# Mutating a minibinder against a TnsA endonuclease domain

The surface covered by this binder was a largely helical stretch near the start of the target chain, together with a loop from further along it. Leucines made up much of the patch, with polar and charged side chains among them. The target was a TnsA endonuclease C-terminal domain-containing protein from Vibrio anguillarum, and the binder was a 70-residue minibinder. All structures and outcomes here come from prediction, with no affinity measured.

Target sequence: TERQVEPGLKENLQWLHPALVNDSGERSNQELLSIVERLLTHQNVKVGGLCAQLDDSYQVEPGFHIEAFRLAIARKIVLAPLAQSFYHWTTSELVITEHSLELRRGNVS

Starting binder: MLSREEAIELVYKENSDFDDENDKDVDDYENGLVAFFGSGDILYMYFVDYDDESLDVLIYDKDTQVLEVN

Modelled complex:
């Protein structure tokens, strides 16, 4: 059991890998934080479904929000329950990190 | 270009404690494989690309929930 990894954790870490190793830096941390905060205005909603709904309502290409969310996790802007299958993630389980809170304070002008 | 067996050998060279018995800790991934090795709260992930012959090491701490590229 010490060598076994939860199937949800394996899937999520594989999903995150490209965002970790291929991050061009093109999208700003402030943009990603804004997108995470947008998700958090919806309490206890399935993340996958919400992202799809937001793509439509904000008239952006499919995948826009979920890709930004993935990058936000990779940059440690938001914590998600990685040991659980993505299908079960709700917005109530997402936590904005202290790093992100510092970004918001530092961006006051 | 690496074979699957050569890719696993790269993982062994990186971590001699890795055990691929029954292949349950190795999955197909993109144009290569990913191997998993747990030690306490730390999970190591070895991503090998067959064509690039490259190895990426990711480290996840289950206690702190910090994920890093090594």
């Amino acid at each position: 059991t010490e060598r076994q990894v939860e199937p949800g954790l394996k899937e999520n870490l594989q999903w995150l890998h490209p965002a970790l190793v291929n991050d061009s830096g093109e999208r700003s941390n402030q943009e990603l934080l804004s997108i995470v905060e947008r998700l958090l205005t919806h309490q206890n909603v399935k993340v996958g479904g919400l992202c799809a709904q937001l793509d439509d309502s904000y008239q952006v290409e499919p995948g826009f929000h979920i890709e930004a969310f993935r990058l936000a996790i990779a940059r440690k802007i938001v914590l998600a329950p990685l040991a659980q299958s993505f299908y079960h993630w709700t917005t109530s389980e997402l936590v904005i990190t202290e790093h992100s809170l510092e970004l918001r304070r530092g961006n006051v002008s | 270009m690496l074979s699957r067996e050569e890719a696993i050998e790269l993982v062994y060279k990186e971590n001699s404690d890795f055990d691929d018995e029954n292949d349950k800790d190795v999955d197909d991934y993109e144009n290569g494989l990913v191997a998993f090795f747990g030690s306490g709260d730390i999970l190591y992930m070895y991503f090998v690309d067959y064509d690039d012959e490259s190895l990426d090491v990711l480290i996840y701490d289950k206690d702190t929930q910090v994920l890093e590229v090594n």

The binder laid its β-strands across the patch. Its Leu43, Met45, Leu58, Tyr60 and Leu67 together covered target Leu9, Leu13, Leu16 and Leu20, while its Tyr29, Phe36 and Phe47 gathered around target Gln14. At each step a script mutated the parent sequence, meaning the best design up to that point. Mutations always refer to the binder.

## Step 1: S39A, L55I and Q65G

With S39A, L55I and Q65G, in strands 2, 4 and 5, predicted binding was essentially unchanged, and the parent sequence was kept. Binder positions 39 and 55 had no consistent contact before or after. Binder Gln65 had only grazed target Leu79 and Ala80, so glycine probably had little to lose.

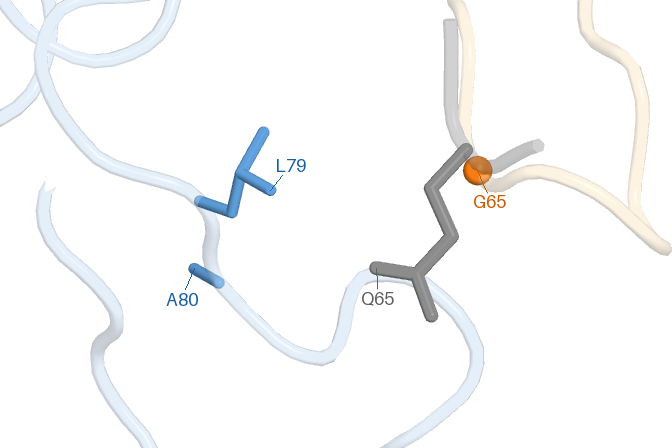
Q65G beside target Leu79 and Ala80, with the old residue in gray, the new one in orange and the target's residues in blue. The close-ups each come from a single predicted structure, whose polar contacts are dashed; the text goes by what most predictions agree on, which may be fewer bonds.

## Step 2: G38L

G38L, in strand 2, improved predicted binding and was carried forward. The glycine had scarcely reached target Glu2, whereas leucine lay against target Arg3 and Val5. Binder Lys62 also gained contact with target Leu9, though binder Leu67 lost target Leu16. The likely benefit was nonpolar cover for the target's N-terminal loop.

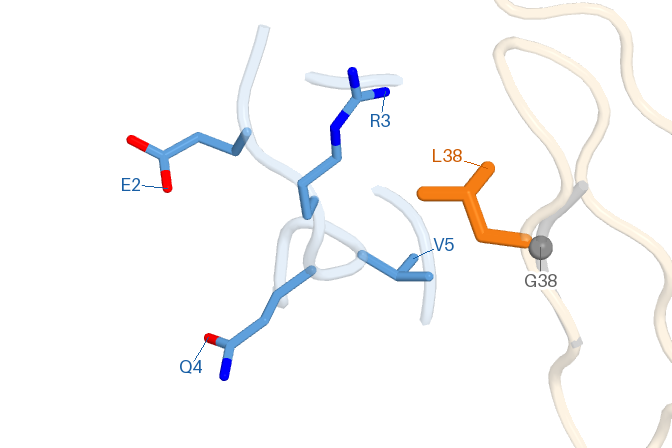
G38L with target Glu2, Arg3, Gln4 and Val5.

## Step 3: L38S

L38S reduced predicted binding, so leucine stayed. Serine still met target Arg3 but no longer reached Val5, and the salt bridge from binder Lys62 to target Glu6 disappeared. A small polar side chain apparently could not replace the leucine's hydrocarbon surface.

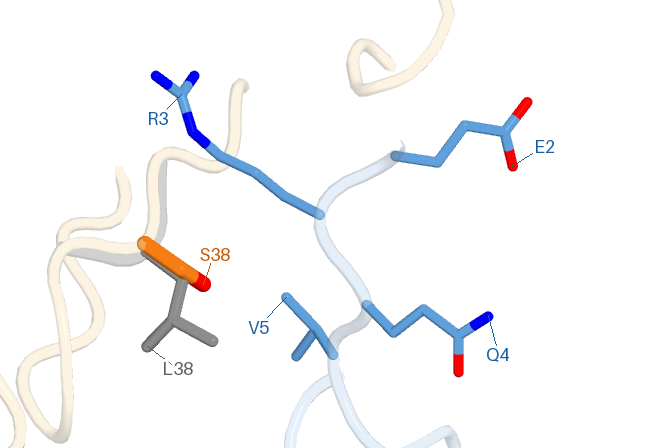
L38S alongside target residues Glu2 to Val5.

## Step 4: M45Q

The modelled interface deteriorated sharply with M45Q, in strand 3, and the mutation was dropped. Methionine had rested on target Leu13, while glutamine only brushed that residue, Gln14 and His17. Binder Tyr29 and Asp56 also lost their hydrogen bonds to target His17. An amide is costly to bury against leucine, which may have unsettled the neighbouring contacts.

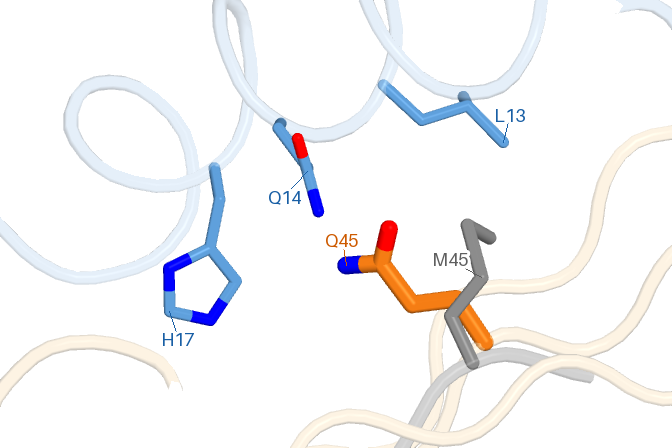
M45Q with target Leu13, Gln14 and His17.

## Step 5: E68K

E68K, in strand 5, left predicted binding about the same and was not adopted. The glutamate had formed a salt bridge with target Lys76 in the starting model, but the contact was marginal in the parent sequence. Lysine made no lasting contact, suggesting that this charge pair mattered little.

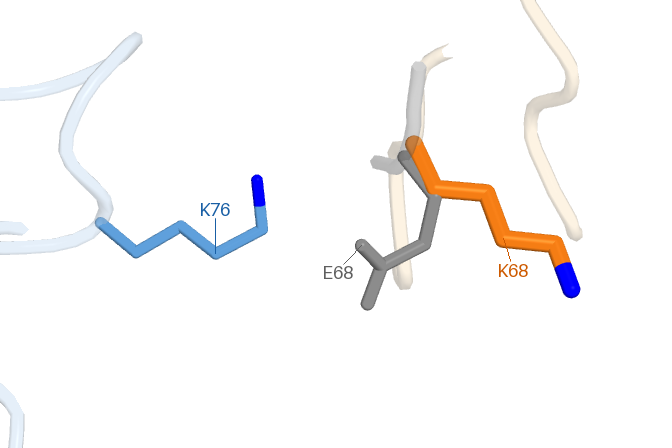
E68K near target Lys76.

## Step 6: L38I

The calculation had no clear preference for L38I, and the parent sequence retained leucine. Isoleucine kept the contacts with target Arg3 and Val5 and added Gln4, while target Lys10 swapped its salt bridge from binder Asp25 to Asp27. Either branched aliphatic side chain seemed to serve.

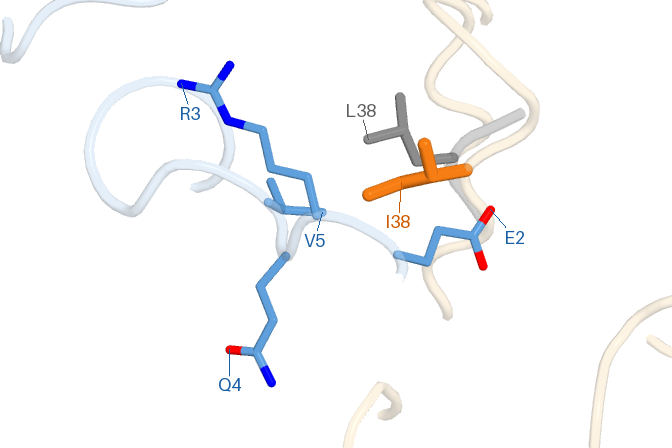
L38I with target Glu2, Arg3, Gln4 and Val5.

## Step 7: K62F

The loop mutation K62F was expected to give a stronger binder, and it entered the parent sequence. Phenylalanine gave up the lysine's salt bridge to target Glu6 but stayed against target Leu9, for which a nonpolar ring was plausibly the better partner. Elsewhere, binder Asp56 and Leu67 regained target Val21 and Leu16 respectively, while binder Leu38 and Leu43 lost target Val5 and Leu9.

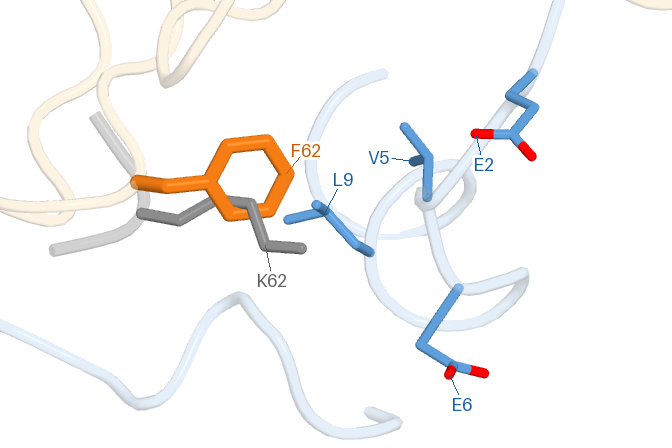
K62F among target Glu2, Val5, Glu6 and Leu9.

## Step 8: D23L, K24Y and D56E

The combination of D23L, K24Y and D56E was inferior by the score and was discarded. In the binder loop, position 23 stayed out of contact, while Tyr24 newly met target Val5 and hydrogen-bonded to its backbone. In strand 4, binder Glu56 preserved the aspartate's hydrogen bond to target His17 and its contact with Val21. These contacts did not explain the decline.

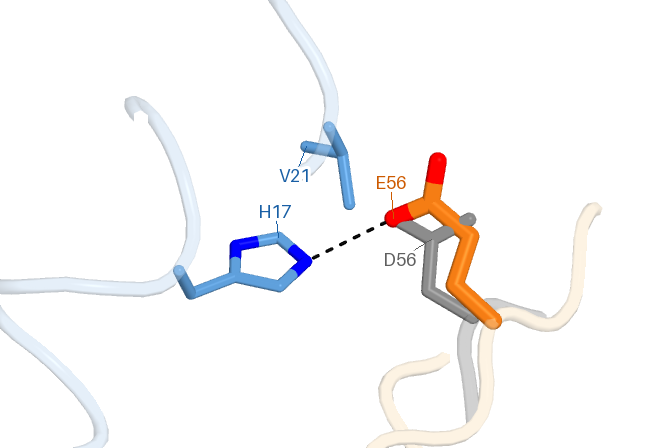
D56E with target His17 and Val21.

## Step 9: F36Y, L38W and D56T

Together, F36Y, L38W and D56T greatly reduced predicted binding, and none was kept. In strand 2, binder Tyr36 retained target Lys10, added Val5 and replaced packing against Gln14 with a hydrogen bond. Binder Trp38 reached target Arg3 and Val5, which the leucine by then no longer held. Binder Thr56 lost the hydrogen bond to target His17 and only skimmed Val21. That loss or the extra bulk in strand 2 could have been responsible, but the step did not separate them.

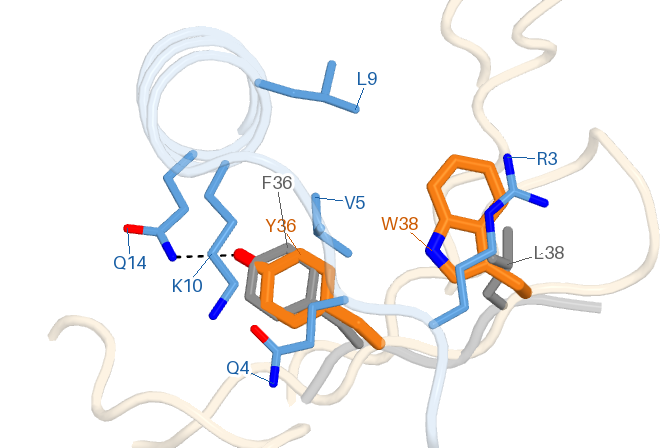
F36Y and L38W with target Arg3, Gln4, Val5, Leu9, Lys10 and Gln14.

## Step 10: E21R, Q65D and E68G

The calculation disfavored E21R, Q65D and E68G as a set, leaving the parent sequence in place. Binder loop position 21 made no contact either way. Binder Asp65, like the glutamine, lay at the fringe of the target loop around Pro81, and binder Gly68 lost only a glancing contact with target Lys76. No cause was evident from such small changes.

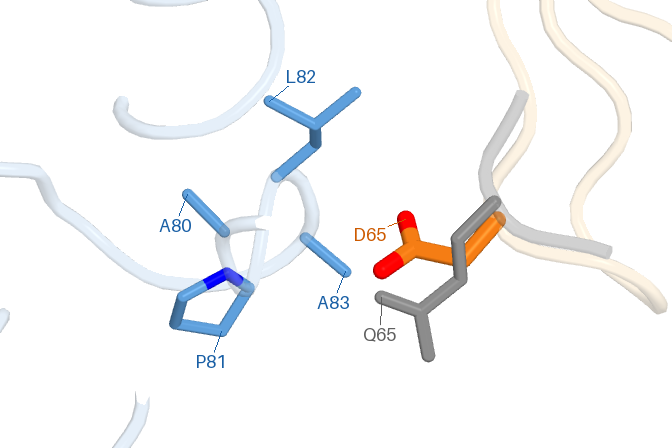
Q65D beside target Ala80, Pro81, Leu82 and Ala83.

## Step 11: K24Y, F36W and Y60F

With K24Y, F36W and Y60F the modelled interface improved, and all three were carried forward. Binder position 24 had no consistent contact as either residue. Binder Trp36 kept target Lys10 and Gln14 and extended to Leu13, while binder Phe60, in strand 4, held target Leu9, Leu13 and Leu82 as tyrosine had.

A larger ring at 36 and removal of a hydroxyl among leucines at 60 were both plausible gains, though neither was tested alone. In addition, binder Asp27 paired with target Lys10, and binder Gln65 settled against target Pro81 and hydrogen-bonded to the Leu82 backbone.

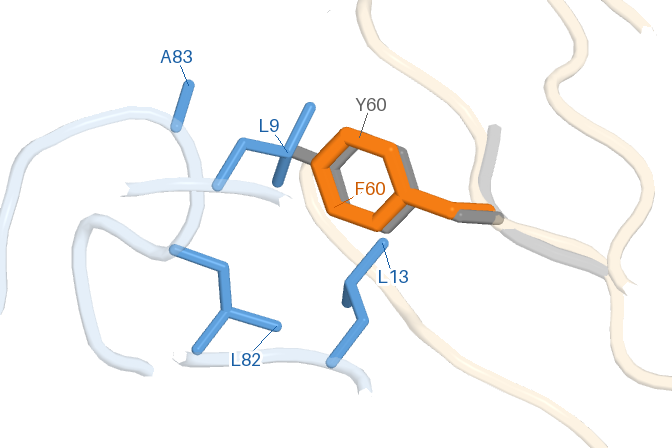
Y60F with target Leu9, Leu13, Leu82 and Ala83.

## Step 12: D25E, Q65H and E68H

A variant carrying D25E, Q65H and E68H was expected to be a weaker binder and was set aside. Binder Glu25, in strand 1, maintained the salt bridge to target Lys10, and position 68 remained only loosely associated with target Lys76. Binder His65 lost the glutamine's contact with target Pro81 and its hydrogen bonds to the Leu82 and Ala83 backbone. That was the most visible loss, although its effect was not isolated.

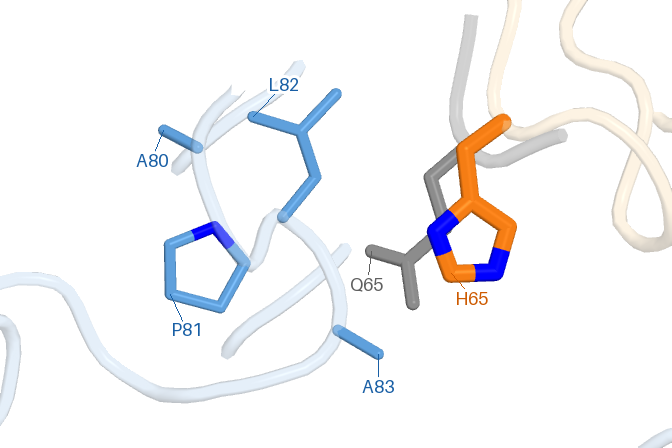
Q65H alongside target residues Ala80 to Ala83.

## Step 13: F62H

Predicted binding was reduced by F62H, so phenylalanine remained. In the parent sequence its ring now spanned target Arg3 and Leu9, but histidine kept only Leu9. The salt bridge from neighbouring binder Asp63 to target Arg3 also went, as did contacts made by binder Gln65. The smaller, more polar ring seemed to support this region less well.

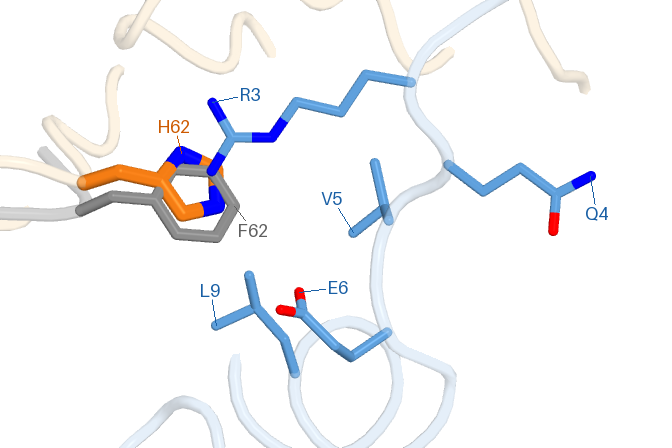
F62H with target Arg3, Gln4, Val5, Glu6 and Leu9.

## Step 14: W36F, F62L and D63E

W36F, F62L and D63E were together far inferior by the score and were not retained. Binder Phe36 no longer reached target Leu13, binder Leu62 kept target Arg3 but lost Leu9, and binder Glu63 failed to reproduce the salt bridge to target Arg3 despite its identical charge. Each mutation removed a contact, so any could have contributed.

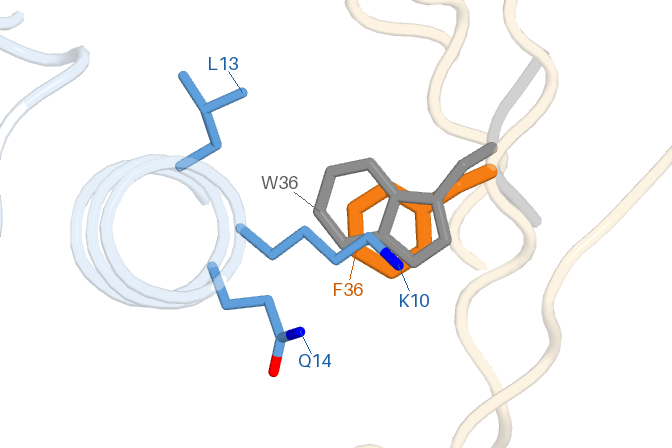
W36F with target Lys10, Leu13 and Gln14.

## Step 15: L67R

L67R, in strand 5, was strongly disfavored by the calculation and was dropped. Leucine had nestled among target Leu13, Leu16 and Leu20, with its backbone hydrogen-bonded to target Lys76. Arginine lost all of this and merely grazed that lysine. The leucine cluster presumably offered nothing to compensate for burying a charge.

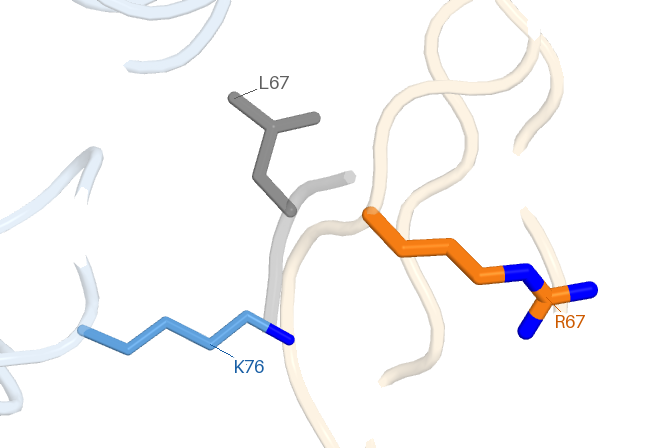
L67R near target Lys76, with the old binder superimposed on the new pose.

## Step 16: F62L

On its own, F62L greatly reduced predicted binding, and the parent sequence stood. Leucine lost target Arg3 and hardly reached Leu9, while binder Trp36 came away from target Leu13 and Gln14. This mutation could therefore have sufficed for the decline in step 14. Taken with lysine and histidine, it suggested that position 62 needed a side chain both aromatic and nonpolar.

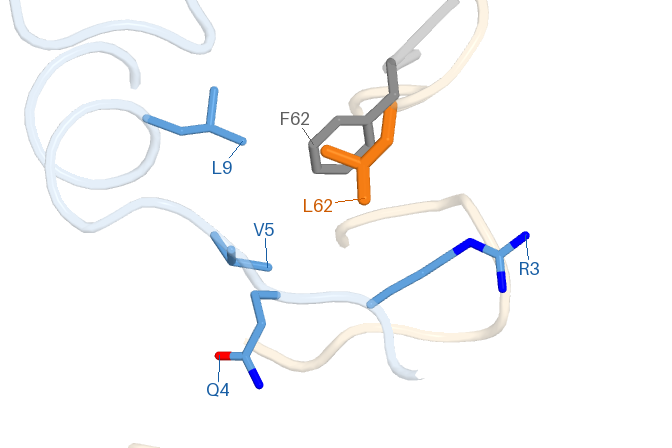
F62L with target Arg3, Gln4, Val5 and Leu9.

## Step 17: Y29S

The loop mutation Y29S gave a design expected to bind more weakly, and tyrosine was kept. Its ring had lain against target Gln14 and His17, with hydrogen bonds to the backbone of the former and to the histidine. Serine made no lasting contact, probably because its hydroxyl could not reach as far.

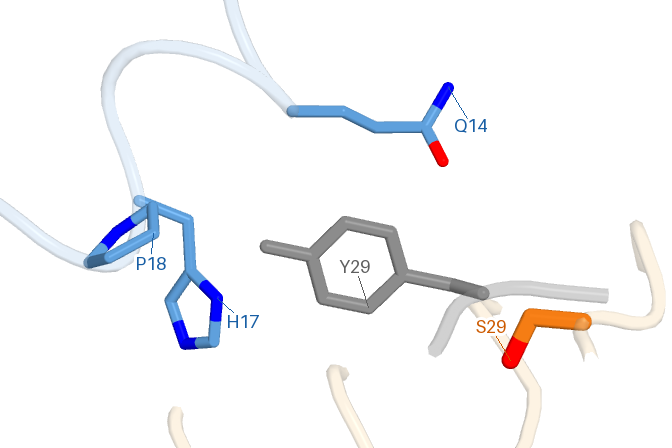
Y29S with target Gln14, His17 and Pro18.

## Step 18: D63I

D63I caused a large deterioration in the modelled interface and was discarded. Isoleucine at this loop position could not form the aspartate's salt bridge and only brushed target Arg3. Binder Trp36 and Phe60 also lost target Leu13, although several binder leucines gained contacts. The charge pair may have helped to position the wider interface.

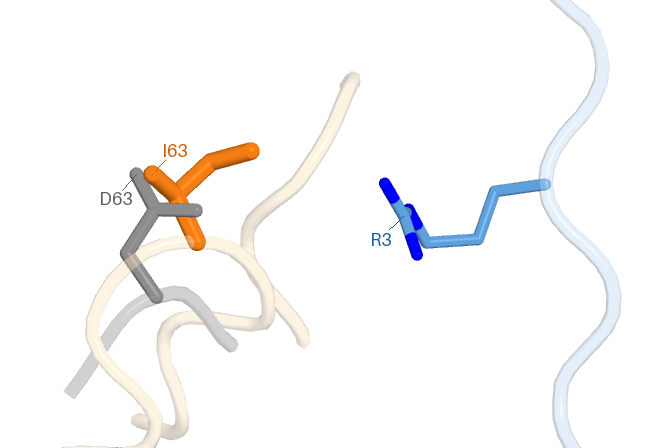
D63I beside target Arg3.

## Step 19: L43Q

L43Q, in strand 3, was expected to make a much weaker binder and was not adopted. Glutamine still lay against target Val5, as leucine had, but binder Asp63 lost its salt bridge to target Arg3 and binder Gln65 lost contacts with target Pro81 and Leu82. As at position 45, a polar amide was probably a poor match for an aliphatic surface.

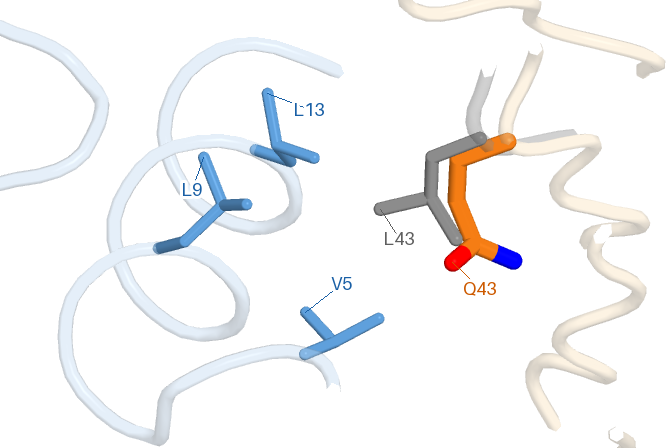
L43Q with target Val5, Leu9 and Leu13.

## The design with K24Y, F36W, G38L, Y60F and K62F

The best design overall was the one from step 11. It was far superior to the start by the score, and its interface was predicted with confidence.

Final binder: MLSREEAIELVYKENSDFDDENDYDVDDYENGLVAWFLSGDILYMYFVDYDDESLDVLIFDFDTQVLEVN

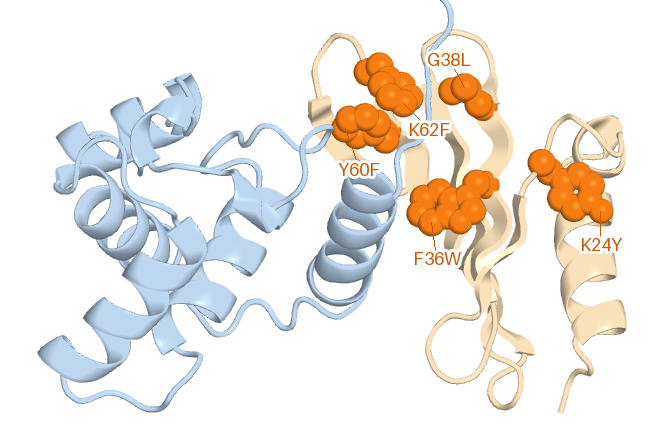
The whole final complex, with the target in pale blue, the binder in pale orange and side chains that differ from the start as orange spheres.

The predictions favored a nonpolar centre, with binder Leu43, Met45, Phe60 and Leu67 covering target Val5 and the nearby leucines. They also favored phenylalanine at binder position 62, against target Arg3 and Leu9, and leucine or isoleucine at position 38. Binder Trp36 and Phe60 suited the surface, although the evidence for both came from combined mutations.

Around that centre, the favored design met target Gln14 and His17 with binder Tyr29 and Phe47, and hydrogen-bonded the histidine through binder Asp56. Its Asp63 and Asp41 paired with target Arg3, its Asp25 and Asp27 with target Lys10, and its Gln65 with the target's loop backbone. Binder position 68 tolerated a charge reversal. By these predictions, the things to avoid were polar or charged side chains at 43, 45 and 67, serine at 29 or 38, leucine or histidine at 62, and loss of the aspartate at 63.